# A nanobody against a single-stranded DNA-binding protein

The target is a single-stranded DNA-binding protein from Acidimicrobiaceae, possibly just one domain of it.

Target sequence: MRSNTTTTMTAAMAASRQSRGESVNQVTLIGRLISSPDLRETPSGKHVTTVRIAVQAGYHSGFFDVVLWGQAAEFATRYLTKGRLVYVAGRLNSRQWHATDASTRRTVEIVANRLQALSRKSAPAAPAA

Starting nanobody: QVQLQESGGGSVQAGGSLKLSCAASGRIEGAYLMGWFRQAPGQDREFVATILDTGKAHYADSVKGRFTISRDNAKNTGYLQMNSLKPEDTAVYYCAALPLTWDSSPEPIEYWGQGTQVTVSS

This is the structural model for those sequences.
Amino acid sequence: MRSNTTTTMTAAMAASRQSRGESVNQVTLIGRLISSPDLRETPSGKHVTTVRIAVQAGYHSGFFDVVLWGQAAEFATRYLTKGRLVYVAGRLNSRQWHATDASTRRTVEIVANRLQALSRKSAPAAPAA
Amino acid sequence: QVQLQESGGGSVQAGGSLKLSCAASGRIEGAYLMGWFRQAPGQDREFVATILDTGKAHYADSVKGRFTISRDNAKNTGYLQMNSLKPEDTAVYYCAALPLTWDSSPEPIEYWGQGTQVTVSS
Repeated sequence: MRSNTTTTMTAAMAASRQSRGESVNQVTLIGRLISSPDLRETPSGKHVTTVRIAVQAGYHSGFFDVVLWGQAAEFATRYLTKGRLVYVAGRLNSRQWHATDASTRRTVEIVANRLQALSRKSAPAAPAA
Repeated sequence: QVQLQESGGGSVQAGGSLKLSCAASGRIEGAYLMGWFRQAPGQDREFVATILDTGKAHYADSVKGRFTISRDNAKNTGYLQMNSLKPEDTAVYYCAALPLTWDSSPEPIEYWGQGTQVTVSS
């Protein structure tokens, strides 16, 4: 049985776009990992990994960094490898940092709340281990 | 909805072999892990083997070298070849399928079969 909890704030938030905090920040992508995830641990002991996915966008591929925390990082490291087709849902996170030339730089990344390995029509047989 | 059905169980003499099958009806969205678990009377359910959609397999120490897990992704069917069976392999064997999905909400969806009896007599 899944959670019985329903989101109770949906109607209030839909009605008040101009109040502080009324924003929508959602992203959904399907793309391929360009490298295998590498699990890292922060000084506070939290697991994290960042993966870059390639997404076909017309004539070009777009590259997007996806940040995965905690169990998501462990999941990705355990089950995903370079080239894997994935579905990602999450939100954009904008970070500022200062480069060595004193300029302010801005990086946009995706913080995932759902990550799913996708099936493809296979080549002949999947290799055995 | 997805249902898993095990087959191939039965009774066999020690040293014998059985091959279990697990057919999935319906379609599991995305890639999924298949696995076999077993439960003997009065014992906790125990991991036996898993296989990724890529074919990578992992086994419990108690069955390594005797059991082989495989799958046919086109048929949505998993298999467990059990060789050199021992009386301690006697159990109800359960097939499981776990979508390779992570979600921040309480989780995960796991599909389980109803189980098939394997009895190994001395």

Numbering runs sequentially along each chain, without an antibody scheme. All structures and binding effects here come from computation, not measurement.

The target site combines a helix (Gln71, Ala72, Phe75, Tyr79), strand residues (Arg84 and Ala112 to Ala117) and a loop (Leu118, Ser119). The binder's CDR3 lies along the strand, making backbone hydrogen bonds through Leu100, Trp102 and Ser104, while CDR1 meets the strand's end. In CDR2, Leu52 rests against target Tyr79 and Asp53 forms a salt bridge with target Arg84.

Each trial is compared with the template, the best design so far.

## Along the target strand

Trial 1 is L100D, and the predicted hold on the target is looser. Binder Leu100 packs against target Tyr79 and Ala117 and shares a backbone hydrogen bond with Ala117. With aspartate, no reliable pose emerges. A short, charged side chain probably pays to shed its water here and offers little packing in return.

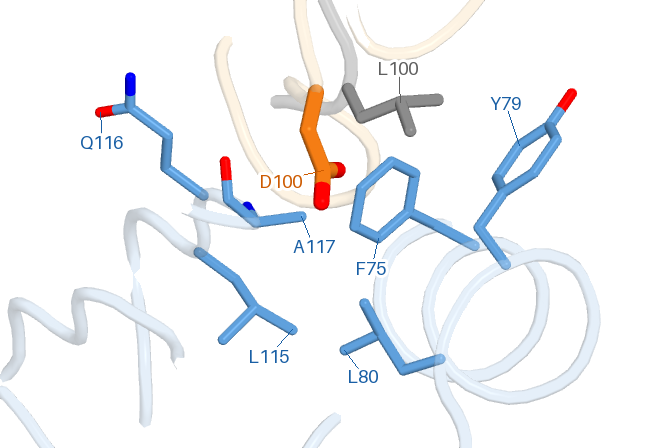
L100D overlaid on the earlier pose near target Phe75, Tyr79 and Ala117, with the old side chain gray, the new one orange and target residues blue. Here and below, any dashes link polar atoms that lie close in one sampled model; only those that persist from model to model count as bonds in the text.

Trial 2 logs G30Y, and predicted affinity worsens. The backbone of binder Gly30 hydrogen-bonds to target Ser119, whereas the tyrosine variant cannot be placed with confidence. A large ring may not fit where the backbones come this close.

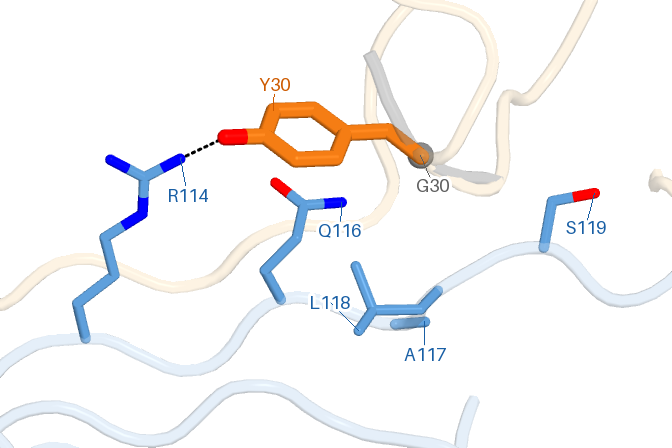
G30Y beside target Gln116, Ala117, Leu118 and Ser119.

The short version for trial 3, G30A: likely no change in predicted binding. Binder Ala30 gives up the bond to target Ser119 and packs against Gln116. Meanwhile, binder Glu29 gains backbone hydrogen bonds to Ser119, and binder Thr101 gains a hydrogen bond to Gln116. A methyl group seems small enough to accommodate, but the template keeps glycine.

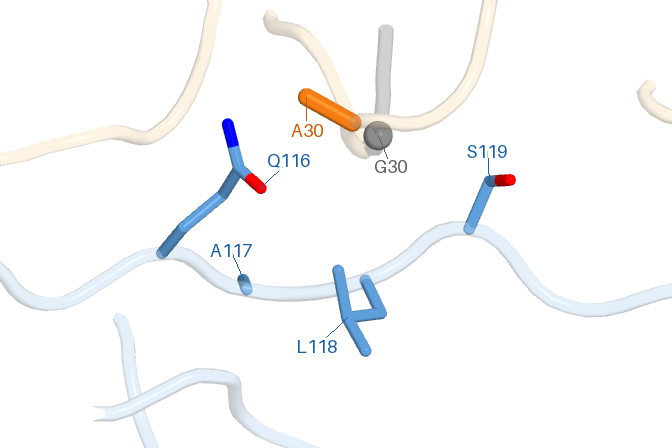
G30A with target Gln116 through Ser119.

Trial 4 makes the substitution A31W, and the modelled hold loosens. Binder Ala31 nestles against target Ala117, their backbones hydrogen-bonded. Tryptophan leaves no dependable pose, plausibly because its bulk keeps those backbones apart.

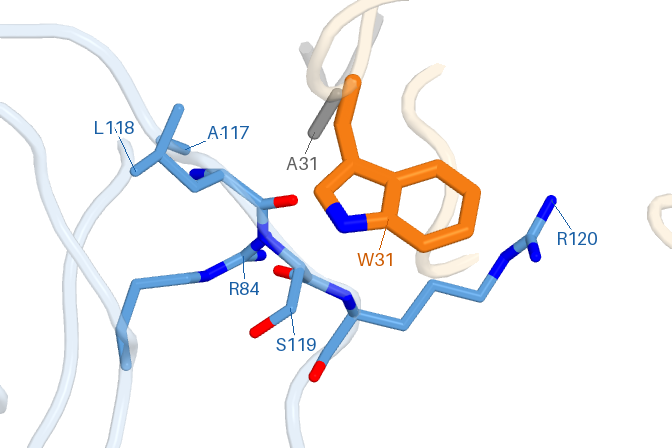
A31W near target Arg84, Ala117 and Ser119.

With T101I in trial 5, predicted affinity improves. Binder Thr101 packs against target Arg114 and Gln116, while isoleucine keeps only Gln116. The pose shifts, and binder Leu100 now reaches target Phe75. Like threonine, isoleucine is beta-branched and suits an extended backbone, but its wholly nonpolar side chain may sit better against the carbon stem of Gln116. T101I joins the template.

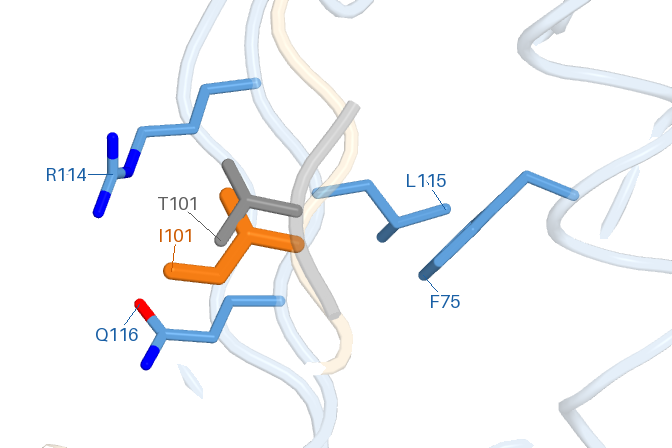
T101I with target Phe75, Arg114, Leu115 and Gln116.

## The outer part of CDR1

Trial 6, R27Q, is expected to leave binding about the same. Neither arginine nor glutamine at binder position 27 touches the target consistently, so the lost charge has no evident partner. The template keeps arginine.

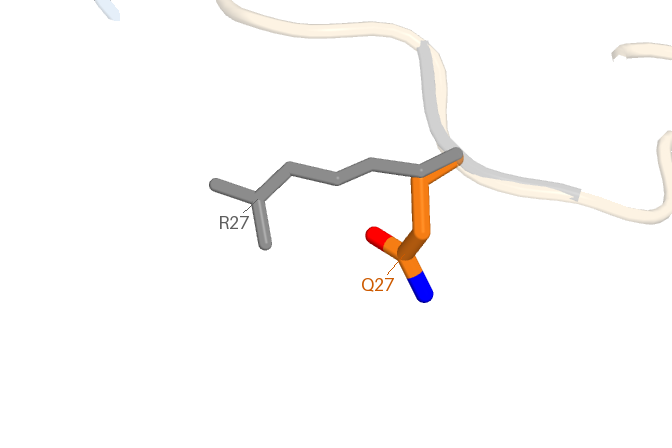
R27Q, with the old binder overlaid on the new pose and no target residue close enough to draw.

Trial 7 tries I28M, and the predicted hold is neither tighter nor looser. Binder Ile28 has no lasting target contact, and the longer, more flexible methionine finds none either. Isoleucine stays.

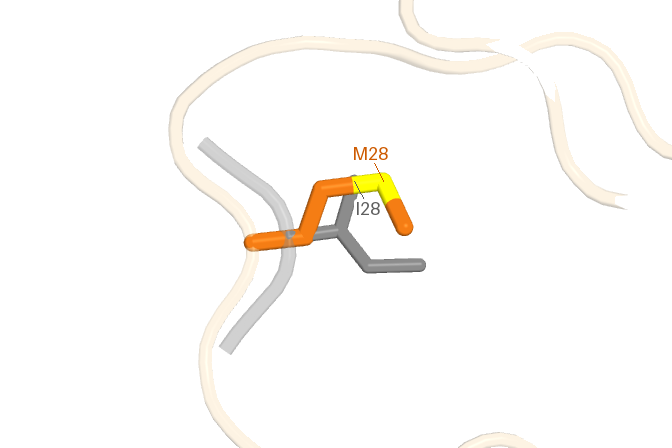
I28M, with the old binder overlaid on the new pose and no target residue in range.

For G26D in trial 8, computed affinity is maintained. Binder position 26 makes no stable contact before or after, so the added negative charge apparently goes unused. The substitution is not carried forward.

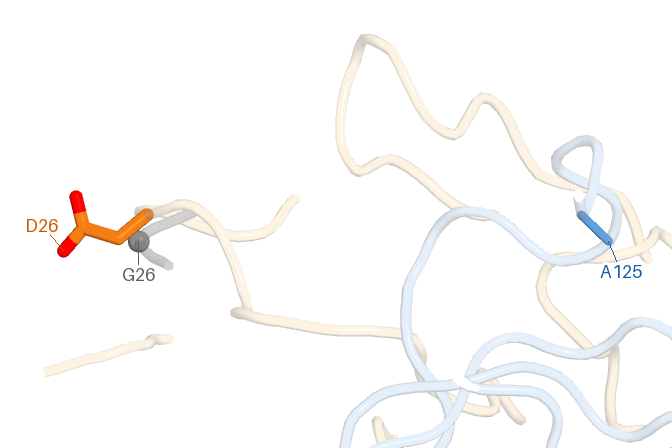
G26D with target Ala125.

## CDR3 and its flanks

Trial 9, W102V/D103Q, comes out with far worse predicted binding. Binder Trp102 spans helix and strand, touching target Gln71, Ala72, Phe75, Ala112, Asn113 and Arg114 and bonding to the backbone of Leu115. Binder Asp103 forms a salt bridge with Arg114. The variant has no trustworthy pose. Valine cannot cover an indole's area and glutamine lacks aspartate's charge, so either loss could matter, and this trial cannot separate them.

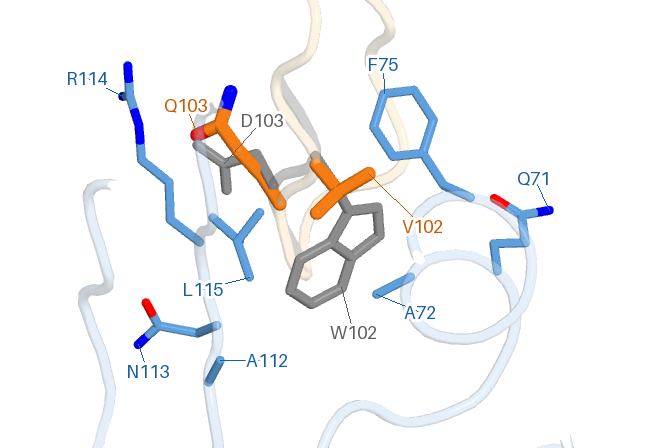
W102V/D103Q among target Gln71, Ala72, Phe75 and Ala112 through Leu115.

Trial 10 pairs L98K/S105N, and the modelled hold tightens. Neither binder position steadily touches the target, before or after. Binder Ser104, however, gains another hydrogen bond to the backbone of target Asn113. The pair may act indirectly through loop shape, though neither substitution can be credited alone. Both enter the template.

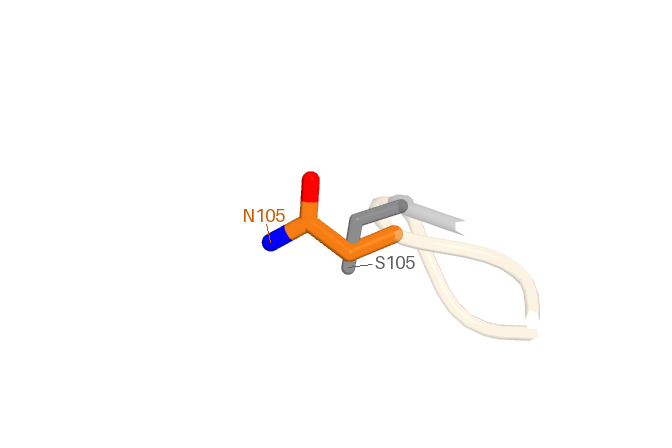
S105N, with no target residue near enough to show.

## From the strand's end to Asn113

In trial 11, G30I/L100F, predicted affinity worsens sharply. In the template, binder Gly30 bonds to target Ser119, and binder Leu100 packs against target Phe75, Tyr79 and Ala117. The variant yields no convincing pose. Both substitutions add bulk near the strand, so crowding is plausible, but this result alone cannot say where.

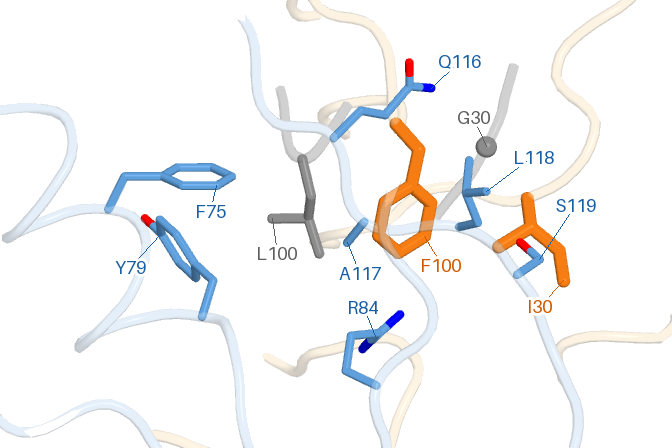
G30I/L100F overlaid on the earlier pose, near target Phe75, Tyr79, Ala117 and Ser119.

Trial 12, S104A, brings likely no change in predicted binding. Binder Ala104 keeps the backbone pairing and packing with target Asn113 but loses the extra hydrogen bond gained in trial 10. That bond therefore seems dispensable and is a weak explanation for the earlier gain. The template retains serine.

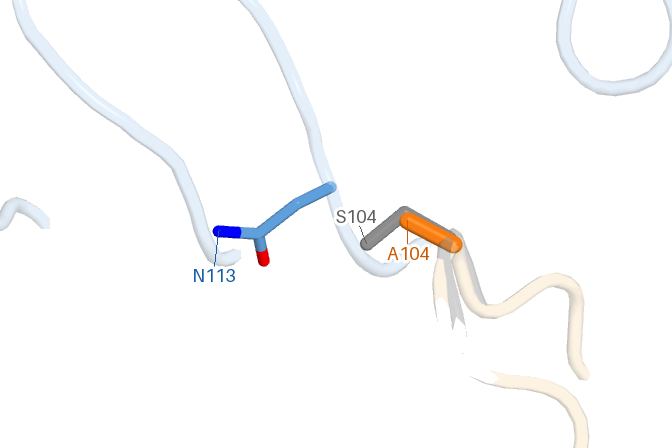
S104A beside target Asn113.

Trial 13 introduces P106R, and the predicted hold is tighter. Binder Pro106 has no regular target contact, while arginine brings its positive charge close to target Arg114. Like charges should repel, so the contacts do not explain this result. Removing proline's backbone constraint may help the loop settle. P106R is carried into the template.

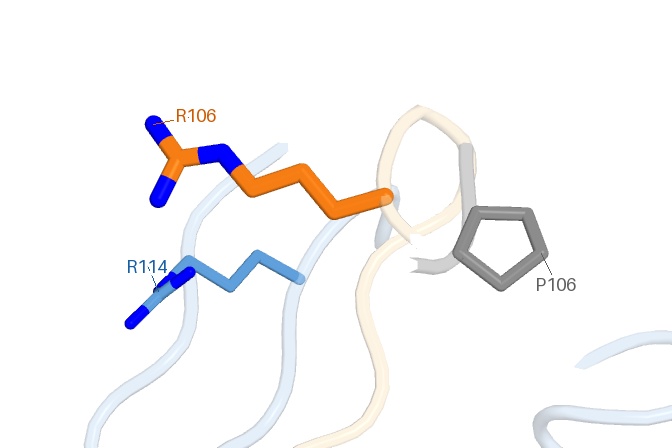
P106R near target Arg114, with the old binder overlaid on the new pose.

## CDR2 and the helix face

Trial 14 records K56S, with computed affinity maintained. Neither lysine nor serine at binder position 56 engages the target steadily, which fits the indifference to length and charge. Lysine remains.

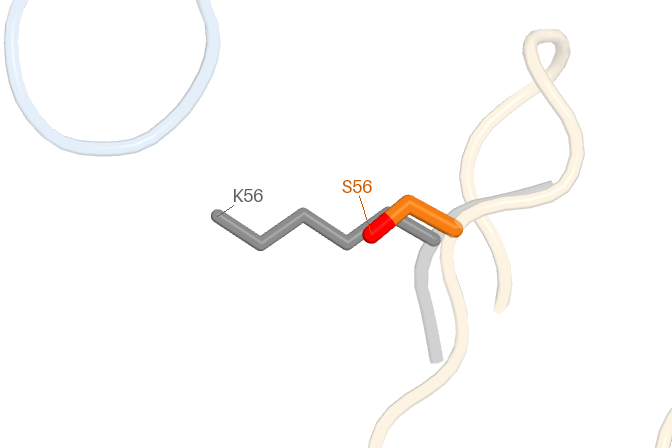
K56S, with no target residue close enough to appear.

Trial 15 takes L100F alone, and predicted binding is far worse. Binder Phe100 preserves leucine's packing against target Phe75, Tyr79 and Ala117, along with the backbone bond, and also reaches target Leu80. Binder Ala31 even gains a backbone hydrogen bond to target Ser119.

These contacts do not account for the loss, though a rigid ring may fit with strain where leucine fits comfortably. L100F could thus explain the drop in trial 11, leaving the effect of G30I unknown.

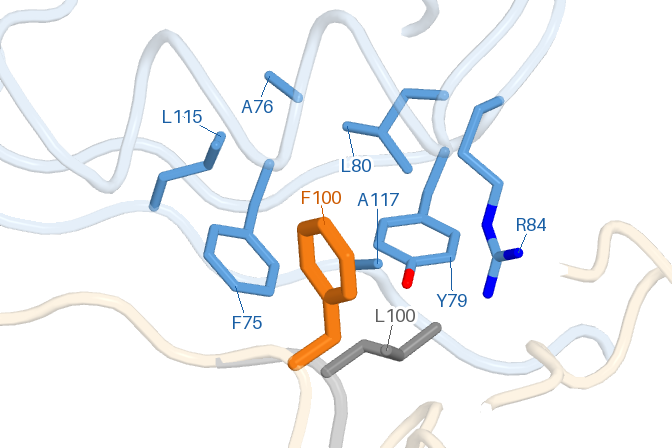
L100F among target Phe75, Tyr79, Leu80, Leu115 and Ala117.

With I101V in trial 16, the modelled hold is neither tighter nor looser. Binder Val101 packs against target Arg114 as well as Gln116, while binder Leu100 loses its contact with target Phe75. That contact is therefore unlikely to explain trial 5 by itself. Nonpolar character, which valine and isoleucine share, fits both results better. The template keeps isoleucine.

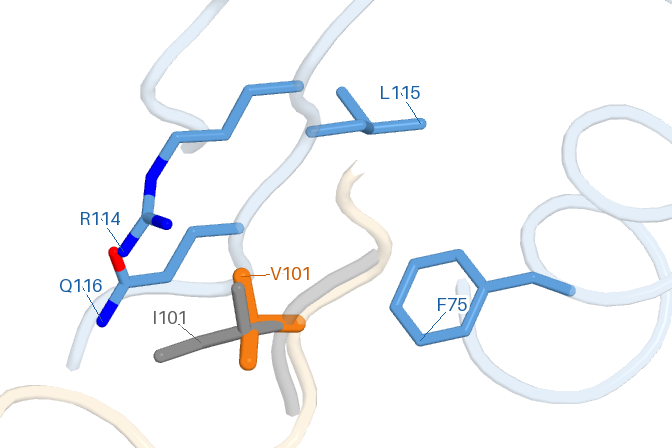
I101V with target Phe75, Arg114 and Gln116.

Trial 17 is T54V, and predicted affinity is maintained. Binder Thr54 only grazes target Arg84, as does the similarly shaped valine. Exchanging a hydroxyl for a methyl seems to matter little at so slight a contact, and threonine stays.

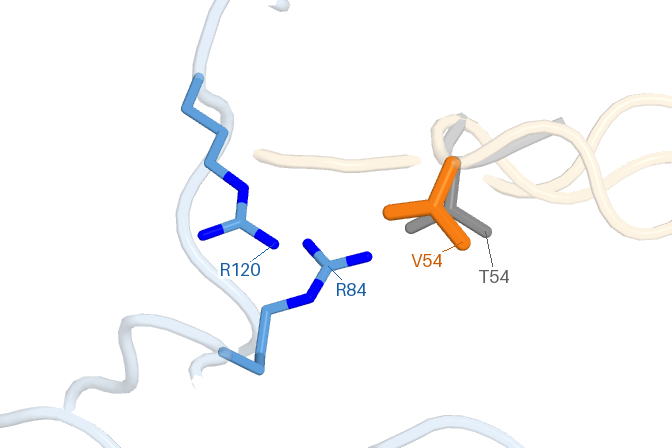
T54V near target Arg84 and Arg120.

## The whole interface

The best design carries L98K/T101I/S105N/P106R. It is predicted to bind far better than the starting nanobody, with moderate confidence in the modelled interface.

Final nanobody: QVQLQESGGGSVQAGGSLKLSCAASGRIEGAYLMGWFRQAPGQDREFVATILDTGKAHYADSVKGRFTISRDNAKNTGYLQMNSLKPEDTAVYYCAAKPLIWDSNREPIEYWGQGTQVTVSS

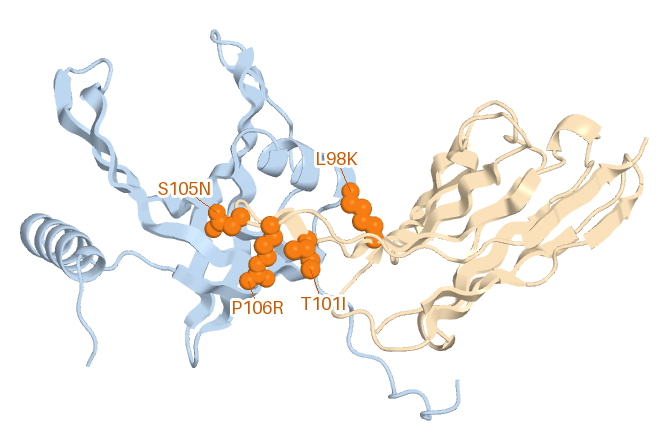
The final complex, with the target pale blue, the binder pale orange and side chains that differ from the start as orange spheres.

The predictions favor a binder whose backbone pairs with the target strand: binder positions 31 and 100 with target Ala117, 102 with Leu115, and 104 with Asn113. They favor leucine at 100 against target Phe75 and Tyr79, and a branched nonpolar side chain at 101 against target Gln116. Binder Trp102, spanning helix and strand, and Asp103, paired with target Arg114, are best kept together. Binder Leu52 and Asp53 retain their contacts with target Tyr79 and Arg84, although neither is tested.

Around this core, the predictions favor Lys98 with Asn105, and Arg106, for reasons that remain uncertain. Serine or alanine serves at 104, and binder positions 26 to 28, 54 and 56 tolerate the substitutions tried. The choices predicted to weaken binding are large rings at 30 or 31, aspartate or phenylalanine at 100, and giving up the Trp102 and Asp103 pair.